The target was a PqqD family protein from Bacillota, possibly a single domain of it. Its site was a mostly helical, hydrophobic surface bordered by loops and polar side chains.

Target sequence: MYDFTKPKQKTLPVKLKNGKVIVLLPPNGYVLEAISEMQSSDETEAVKNIYSVFQQLLNQNKNGFKISRNDVFSYDVEEIQDFIANEYMDFVLSIQKDPN

Starting minibinder, 88 residues: SEDERRAEELLERVARAKEKIEEARKKAKDPKIKIRLYKLKLIATIIALAVISHFPSLSPEEKELVEKEMDQLEKDVDKTVKEVEESL

Predicted structure:
């Protein structure tokens, strides 16, 4: 019997540099919009778009926190890339490999 | 299935694009090119996220959009790699 009351337990807890602890969810539909926006930007807009994508990703949290622009300004672009490409990607992969 | 094959192919293309981007990042000296390589790397990562998390449930239009964006990424990566090589 499939149990709709059993919550999906795959989440990613993250401690932000400002000390907030948030629990991230898997990506939703914003991912497709982010691709199109990034593809249309030039180098002068690329840094802004990287921060915007990071902010949108962090706003997908169970806690209901709204992550501000100030919350993300303290991160280097390289840190953002590494987190998304490694930690967040590994989280998404774990959901696909073992949904239990 | 056809969707699984398409997804696997997209992930292989992303991996190859990421390798080219990383090699170019090590060589690139022009700040504008470095920023472009960061953008391209993030796009590659986001395409992979979309494929891994959503591809089975995407509409046919959305699947075509992802593949179109992958095509564009590959073109931009190859162009940027050539620019890096010419700047050495």
């Amino acid at each position: 019997m499939y149990d709709f009351t059993k919550p999906k337990q795959k989440t990613l807890p993250v401690k932000l540099k400002n000390g907030k602890v948030i629990v991230l969810l898997p990506p939703n539909g914003y991912v497709l919009e982010a691709i199109s926006e990034m593809q249309s930007s030039d180098e002068t807009e690329a840094v802004k778009n990287i921060y915007s994508v990071f902010q949108q990703l962090l706003n997908q949290n169970k806690n209901g926190f709204k992550i501000s622009r100030n919350d993300v300004f303290s991160y280097d672009v390289e840190e953002i890339q590494d987190f998304i490409a490694n930690e967040y990607m590994d989280f998404v992969l774990s959901i696909q490999k073992d949904p239990n | 299935s056809e969707d699984e094959r398409r997804a696997e192919e997209l992930l292989e293309r992303v991996a190859r694009a990421k390798e080219k981007i990383e090699e170019a990042r090590k060589k690139a000296k022009d700040p504008k090119i470095k920023i472009r390589l960061y953008k391209l790397k993030l796009i590659a990562t986001i395409i992979a996220l979309a494929v891994i998390s959503h591809f089975p449930s995407l509409s046919p239009e959305e699947k075509e959009l992802v593949e179109k964006e992958m095509d564009q990424l590959e073109k931009d990566v190859d162009k940027t790699v050539k620019e890096v090589e010419e700047s050495l």

Binder helix 2 lay across target V31, I35, M38, I84 and Y88, while helix 3 ran past target S36 and Q39. Each variant was made from, and compared with, the best binder so far, called the reference. All structures and binding outcomes here were computed, with no affinity measurement to support them.

## Variant 1: H54F

With H54F, the binder was predicted to bind much more tightly. In the loop after helix 2, histidine had hydrogen-bonded to the backbone of target P27 and N28. Phenylalanine gave up those bonds but rested against both residues and reached target V31 and L32. Covering this nonpolar patch probably outweighed the lost polar contacts, which included those from binder R25 and Y38 to target E78. This variant became the reference.

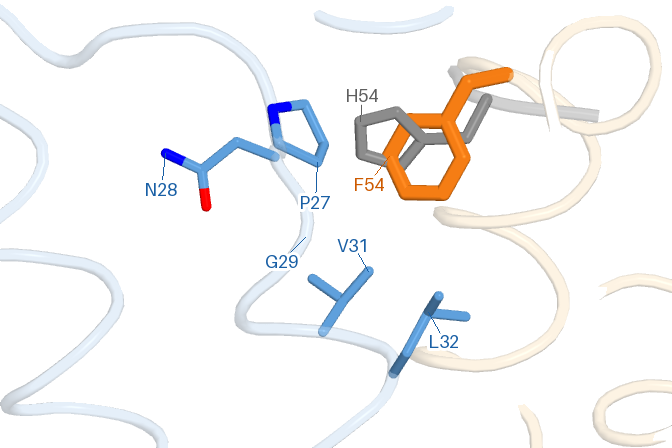
H54F beside target P27, N28, G29, V31 and L32, with the old side chain gray, the new one orange and target residues blue. Here and below, any dashes link polar atoms that lie close in one sampled model; the text follows the consensus of the predictions, so the two can differ.

## Variant 2: I35V and I46R

Together, I35V and I46R were predicted to diminish binding sharply. On helix 2, binder I35 had touched target V47, and binder I46 had sat among target V31, I35 and V53. The variant could not be placed reliably on the target, so its contacts were unknown. A charged arginine in a hydrophobic pocket seemed the likelier cause, although the mutations were not separated. Neither was kept.

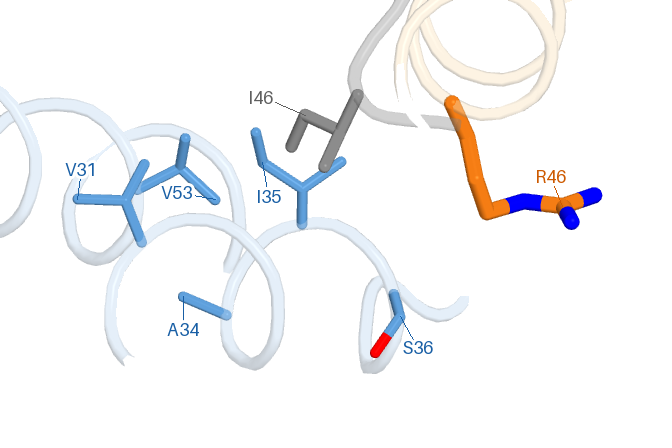
I46R with target V31, A34, I35, S36 and V53.

## Variant 3: E69F

E69F, on helix 3, was predicted to boost binding. Glutamate had touched target I35 and hydrogen-bonded to target S36 and Q39. Phenylalanine lay against all three and target L32, retaining a backbone hydrogen bond with Q39. Elsewhere, binder K39 gained a bond to the backbone of target M38, and binder F54 left target L32. A broad nonpolar ring apparently suited this helix face better than a carboxylate. E69F was carried forward.

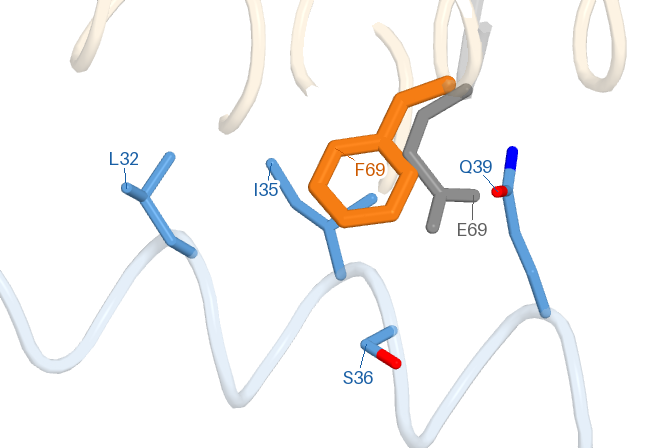
E69F beside target L32, I35, S36 and Q39.

## Variant 4: K32E and F69K

The variant carrying K32E and F69K was predicted to bind more weakly. Lysine at binder position 69 hydrogen-bonded to target S36 but lacked the ring's contact with target L32. On helix 2, binder K32 had only grazed target E43, and its replacement put a negative charge near that acid. Repulsion, reduced packing or both could have been responsible. The reference was unchanged.

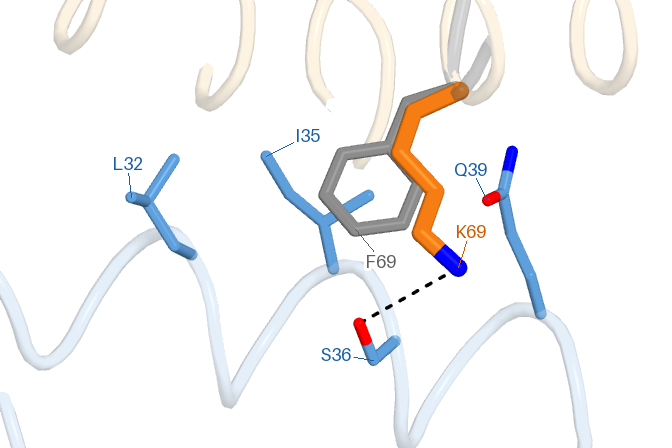
F69K with target L32, I35, S36 and Q39.

## Variant 5: A50K and I52L

Pairing A50K with I52L was predicted to diminish binding greatly. Near the end of helix 2, the small alanine had skimmed target V31 and L32, whereas lysine pressed against L32. Binder I52 had met target V92, L93 and Q96, but leucine kept only L93. Binder I47 and F54 also lost hydrophobic contacts. A long, charged residue may have pushed this end of the helix away, though the pair alone could not establish that. Both were dropped.

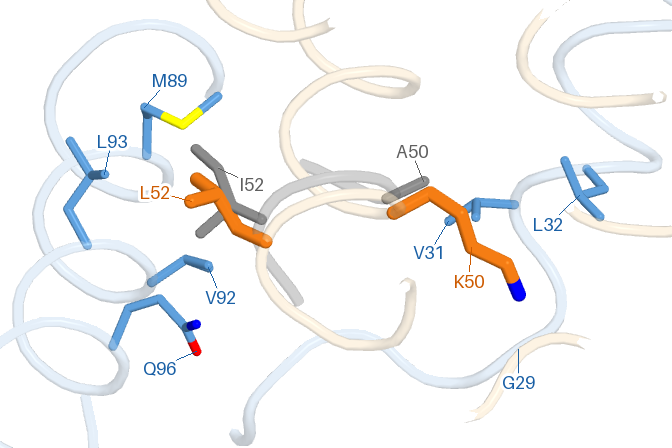
A50K and I52L among target G29, V31, L32, M89, V92, L93 and Q96.

## Variant 6: R36K

R36K left predicted binding essentially unchanged. Arginine on helix 2 had formed a salt bridge with target E43, and lysine preserved it while also lying against that residue. Either positive side chain seemed adequate here, and the reference kept arginine.

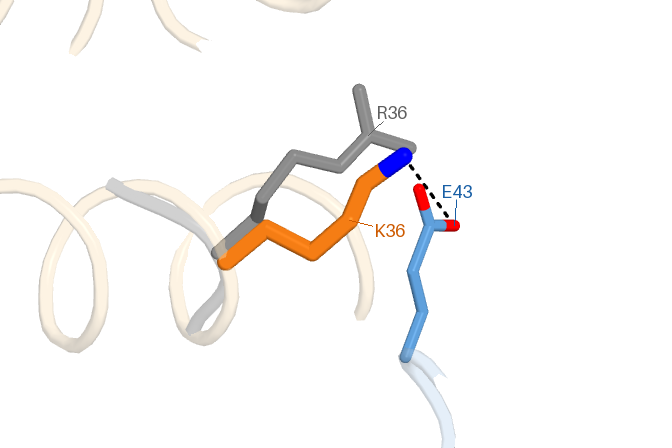
R36K beside target E43.

## Variant 7: K41Q and Q72W

With K41Q and Q72W, the binder was predicted to bind far more weakly. Binder K41, on helix 2, had leaned on target Q81, which glutamine scarcely reached. At position 72 on helix 3, tryptophan touched target Q39 just as glutamine had. These modest contact changes did not explain so large a loss, and neither mutation could be singled out. The pair was discarded.

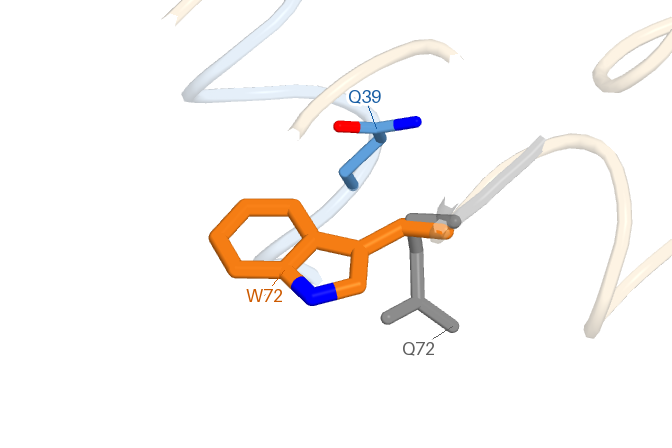
Q72W beside target Q39.

## Variant 8: I47W

I47W, on helix 2, was predicted to diminish binding severely. Tryptophan maintained the contact with target I35 and added a hydrogen bond to target Q39. However, binder I46 and F54 both lost target V31, and binder L42 exchanged packing against target V53 for Q81. The bulky ring probably disturbed the fit of its neighbors, at a cost the new bond could not repay. Isoleucine stayed.

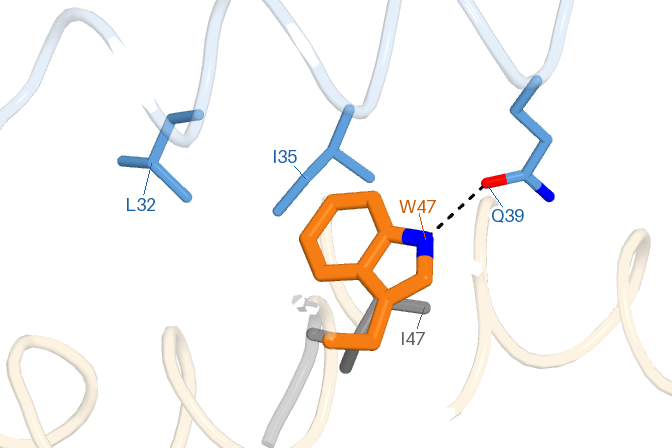
I47W with target L32, I35 and Q39.

## Variant 9: L42I and I46L

The combination of L42I and I46L was predicted to bind more tightly. Both sat in the middle of helix 2. Binder position 42 kept target M38, I50 and I84, lost V53, and met Q81 through packing in place of a backbone hydrogen bond. Binder position 46 still touched target V31, I35 and V53, while binder K39 gained packing against target N49 and I50. Since only side-chain branching changed, a better fit of shapes was plausible, with neither mutation credited alone. Both entered the reference.

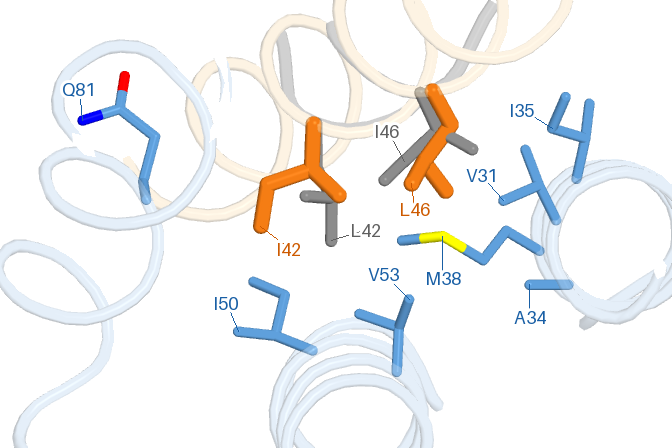
L42I and I46L among target V31, A34, I35, M38, I50, V53 and Q81.

## Variant 10: I47L and L49I

Predicted binding held steady with I47L and L49I, both on helix 2. Leucine at 47 made firmer contact with target I35, and isoleucine at 49 added target P27 to Y88, M89 and V92. Meanwhile, binder L46 lost target V53, and binder I52 lost target L93 and its backbone bond with Q96. Gains and losses may have cancelled. The reference stood.

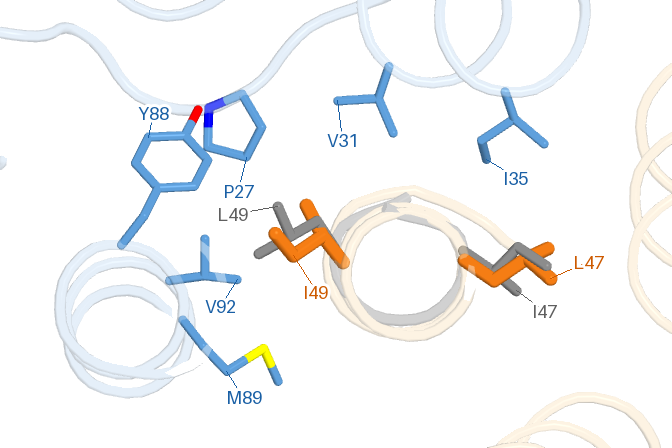
I47L and L49I with target P27, V31, I35, Y88, M89 and V92.

## Variant 11: I52L

On its own, I52L made no appreciable difference to predicted binding. Leucine preserved the contacts with target V92, L93 and Q96, including the backbone bond, and added M89. This pointed to A50K, or its combination with leucine, as the problem in variant 5, although the reference had since changed. I52L was not retained.

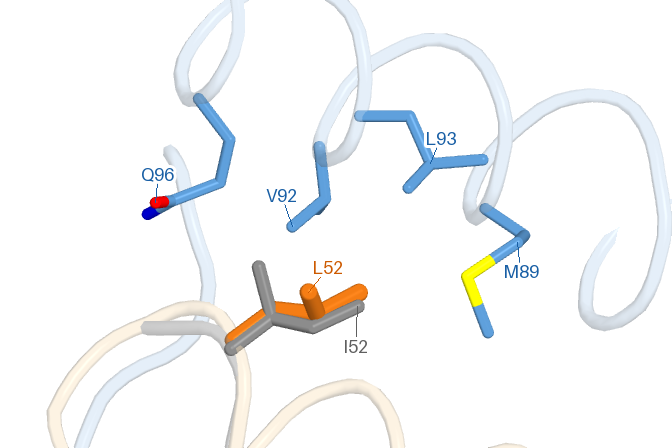
I52L beside target M89, V92, L93 and Q96.

## Variant 12: I43F and L49V

A binder with I43F and L49V was predicted to bind about as tightly as the reference. On helix 2, phenylalanine added target I35 to M38 and Q39. Valine kept target Y88 and V92, lost M89 and picked up P27 and V31, while binder A48 took up contact with M89. The hydrophobic packing seemed to have been redistributed without net benefit, and neither mutation was adopted.

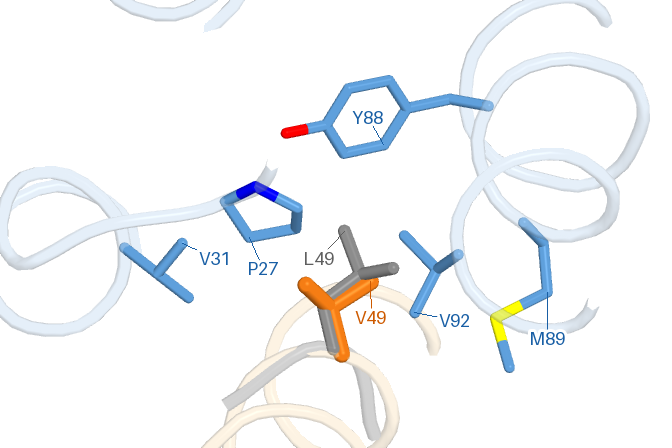
L49V among target P27, V31, Y88, M89 and V92.

## Variant 13: I42V

I42V was predicted neither to boost nor to diminish binding appreciably. The shorter valine still reached target M38 and Q81 but no longer I50 or I84. The contacts did not explain why that loss cost so little. The reference kept isoleucine.

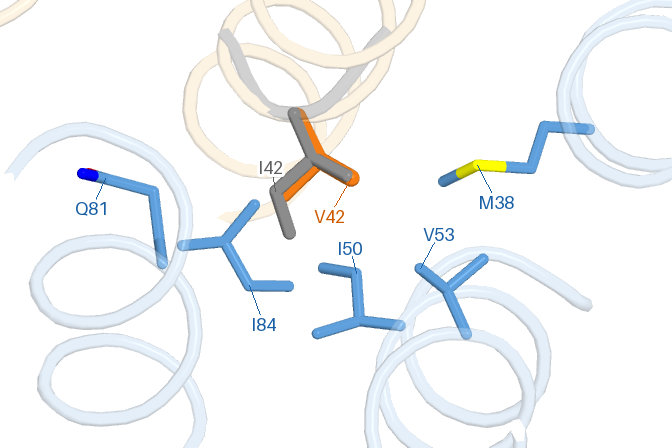
I42V with target M38, I50, V53, Q81 and I84.

## Variant 14: R25K

After R25K, on helix 1, predicted binding was about the same. Arginine had no persistent target contact in the reference, whereas lysine hydrogen-bonded to target Q81. A bond at the rim, in competition with water, may have been worth little. The mutation was set aside.

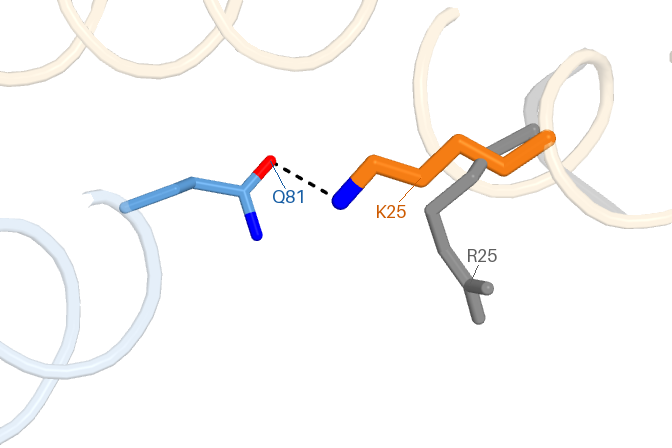
R25K beside target Q81.

## Variant 15: I43L

I43L was also predicted to leave binding much as it was. Leucine touched target I35 as well as the existing partners M38 and Q39, but binder K39 lost packing against target N49, and binder F69 against target L32. Taken with variant 12, this suggested that binder position 43 accepted several hydrophobic shapes. Isoleucine remained.

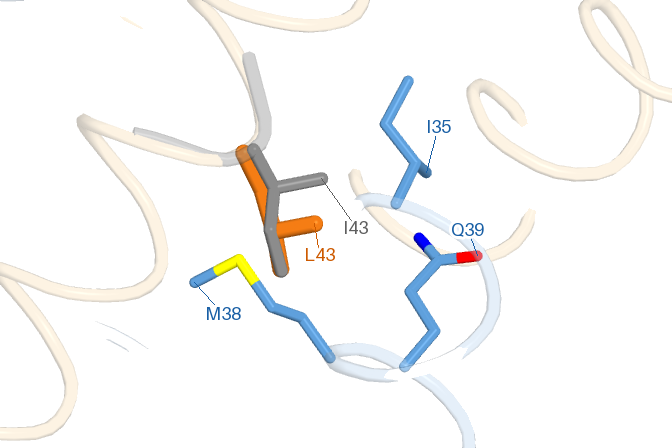
I43L with target I35, M38 and Q39.

## Variant 16: I35T

The I35T variant was predicted to bind on a par with the reference. Early in helix 2, isoleucine had rested on target V47, while threonine only brushed target A46, V47 and I50. Close packing here therefore appeared dispensable. The reference did not change.

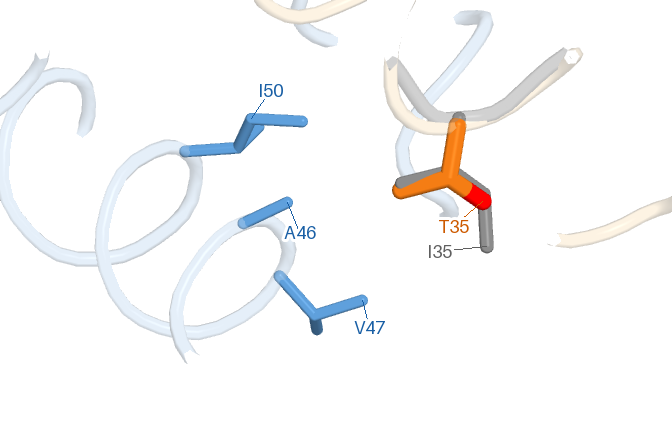
I35T near target A46, V47 and I50.

## Variant 17: I35K

With I35K, the binder was predicted to bind much more weakly. Lysine lay against target E43 instead of V47. Binder K39 also lost its contacts with target N49 and I50 and gained a bond to the backbone of target S41. Because threonine had been tolerated, reduced contact with V47 was unlikely to be the whole cause. Lysine's length and charge more probably unsettled this part of the interface. The mutation was rejected.

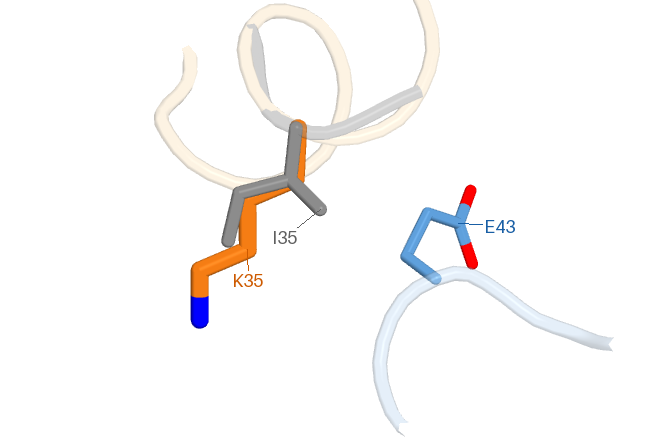
I35K near target E43, with the old binder laid onto the new pose.

## The final design and what the target favored

The best design was variant 9, which carried L42I, I46L, H54F and E69F. It was predicted to bind far more tightly than the start, with a confidently modelled interface.

Final sequence: SEDERRAEELLERVARAKEKIEEARKKAKDPKIKIRLYKLKIIATLIALAVISFFPSLSPEEKELVEKFMDQLEKDVDKTVKEVEESL

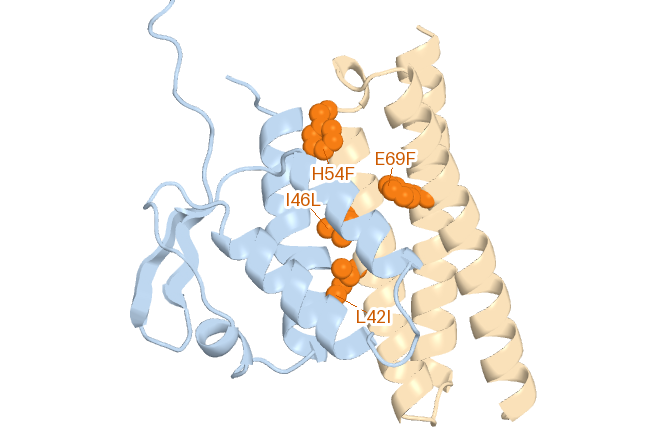
The final complex, with the target pale blue, the binder pale orange and the side chains that differ from the start as orange spheres.

The predictions favored a stripe of medium-sized hydrophobic side chains along binder helix 2. At its center, I42 faced target M38, I50 and I84, and L46 faced target V31, I35 and V53. Binder L49 and I52 continued the stripe along the target helix from Y88 to Q96. Binder positions 42, 43, 49 and 52 tolerated other hydrophobic residues. The clearest single gains came from phenylalanine at binder positions 54 and 69, covering the target surface around N28, L32 and I35.

Around this core, the favored design kept a positive residue at binder position 36 for target E43, along with K39 hydrogen-bonded to target N49 and the M38 backbone. Binder K41 and Q72 were safest left alone, since changing them together was costly.

The predictions argued against tryptophan at binder position 47 and lysine at 35. Less directly, because the evidence came from paired mutations, they also discouraged long, charged residues at binder positions 46 and 50, lysine at 69, and an acid at 32 beside target E43.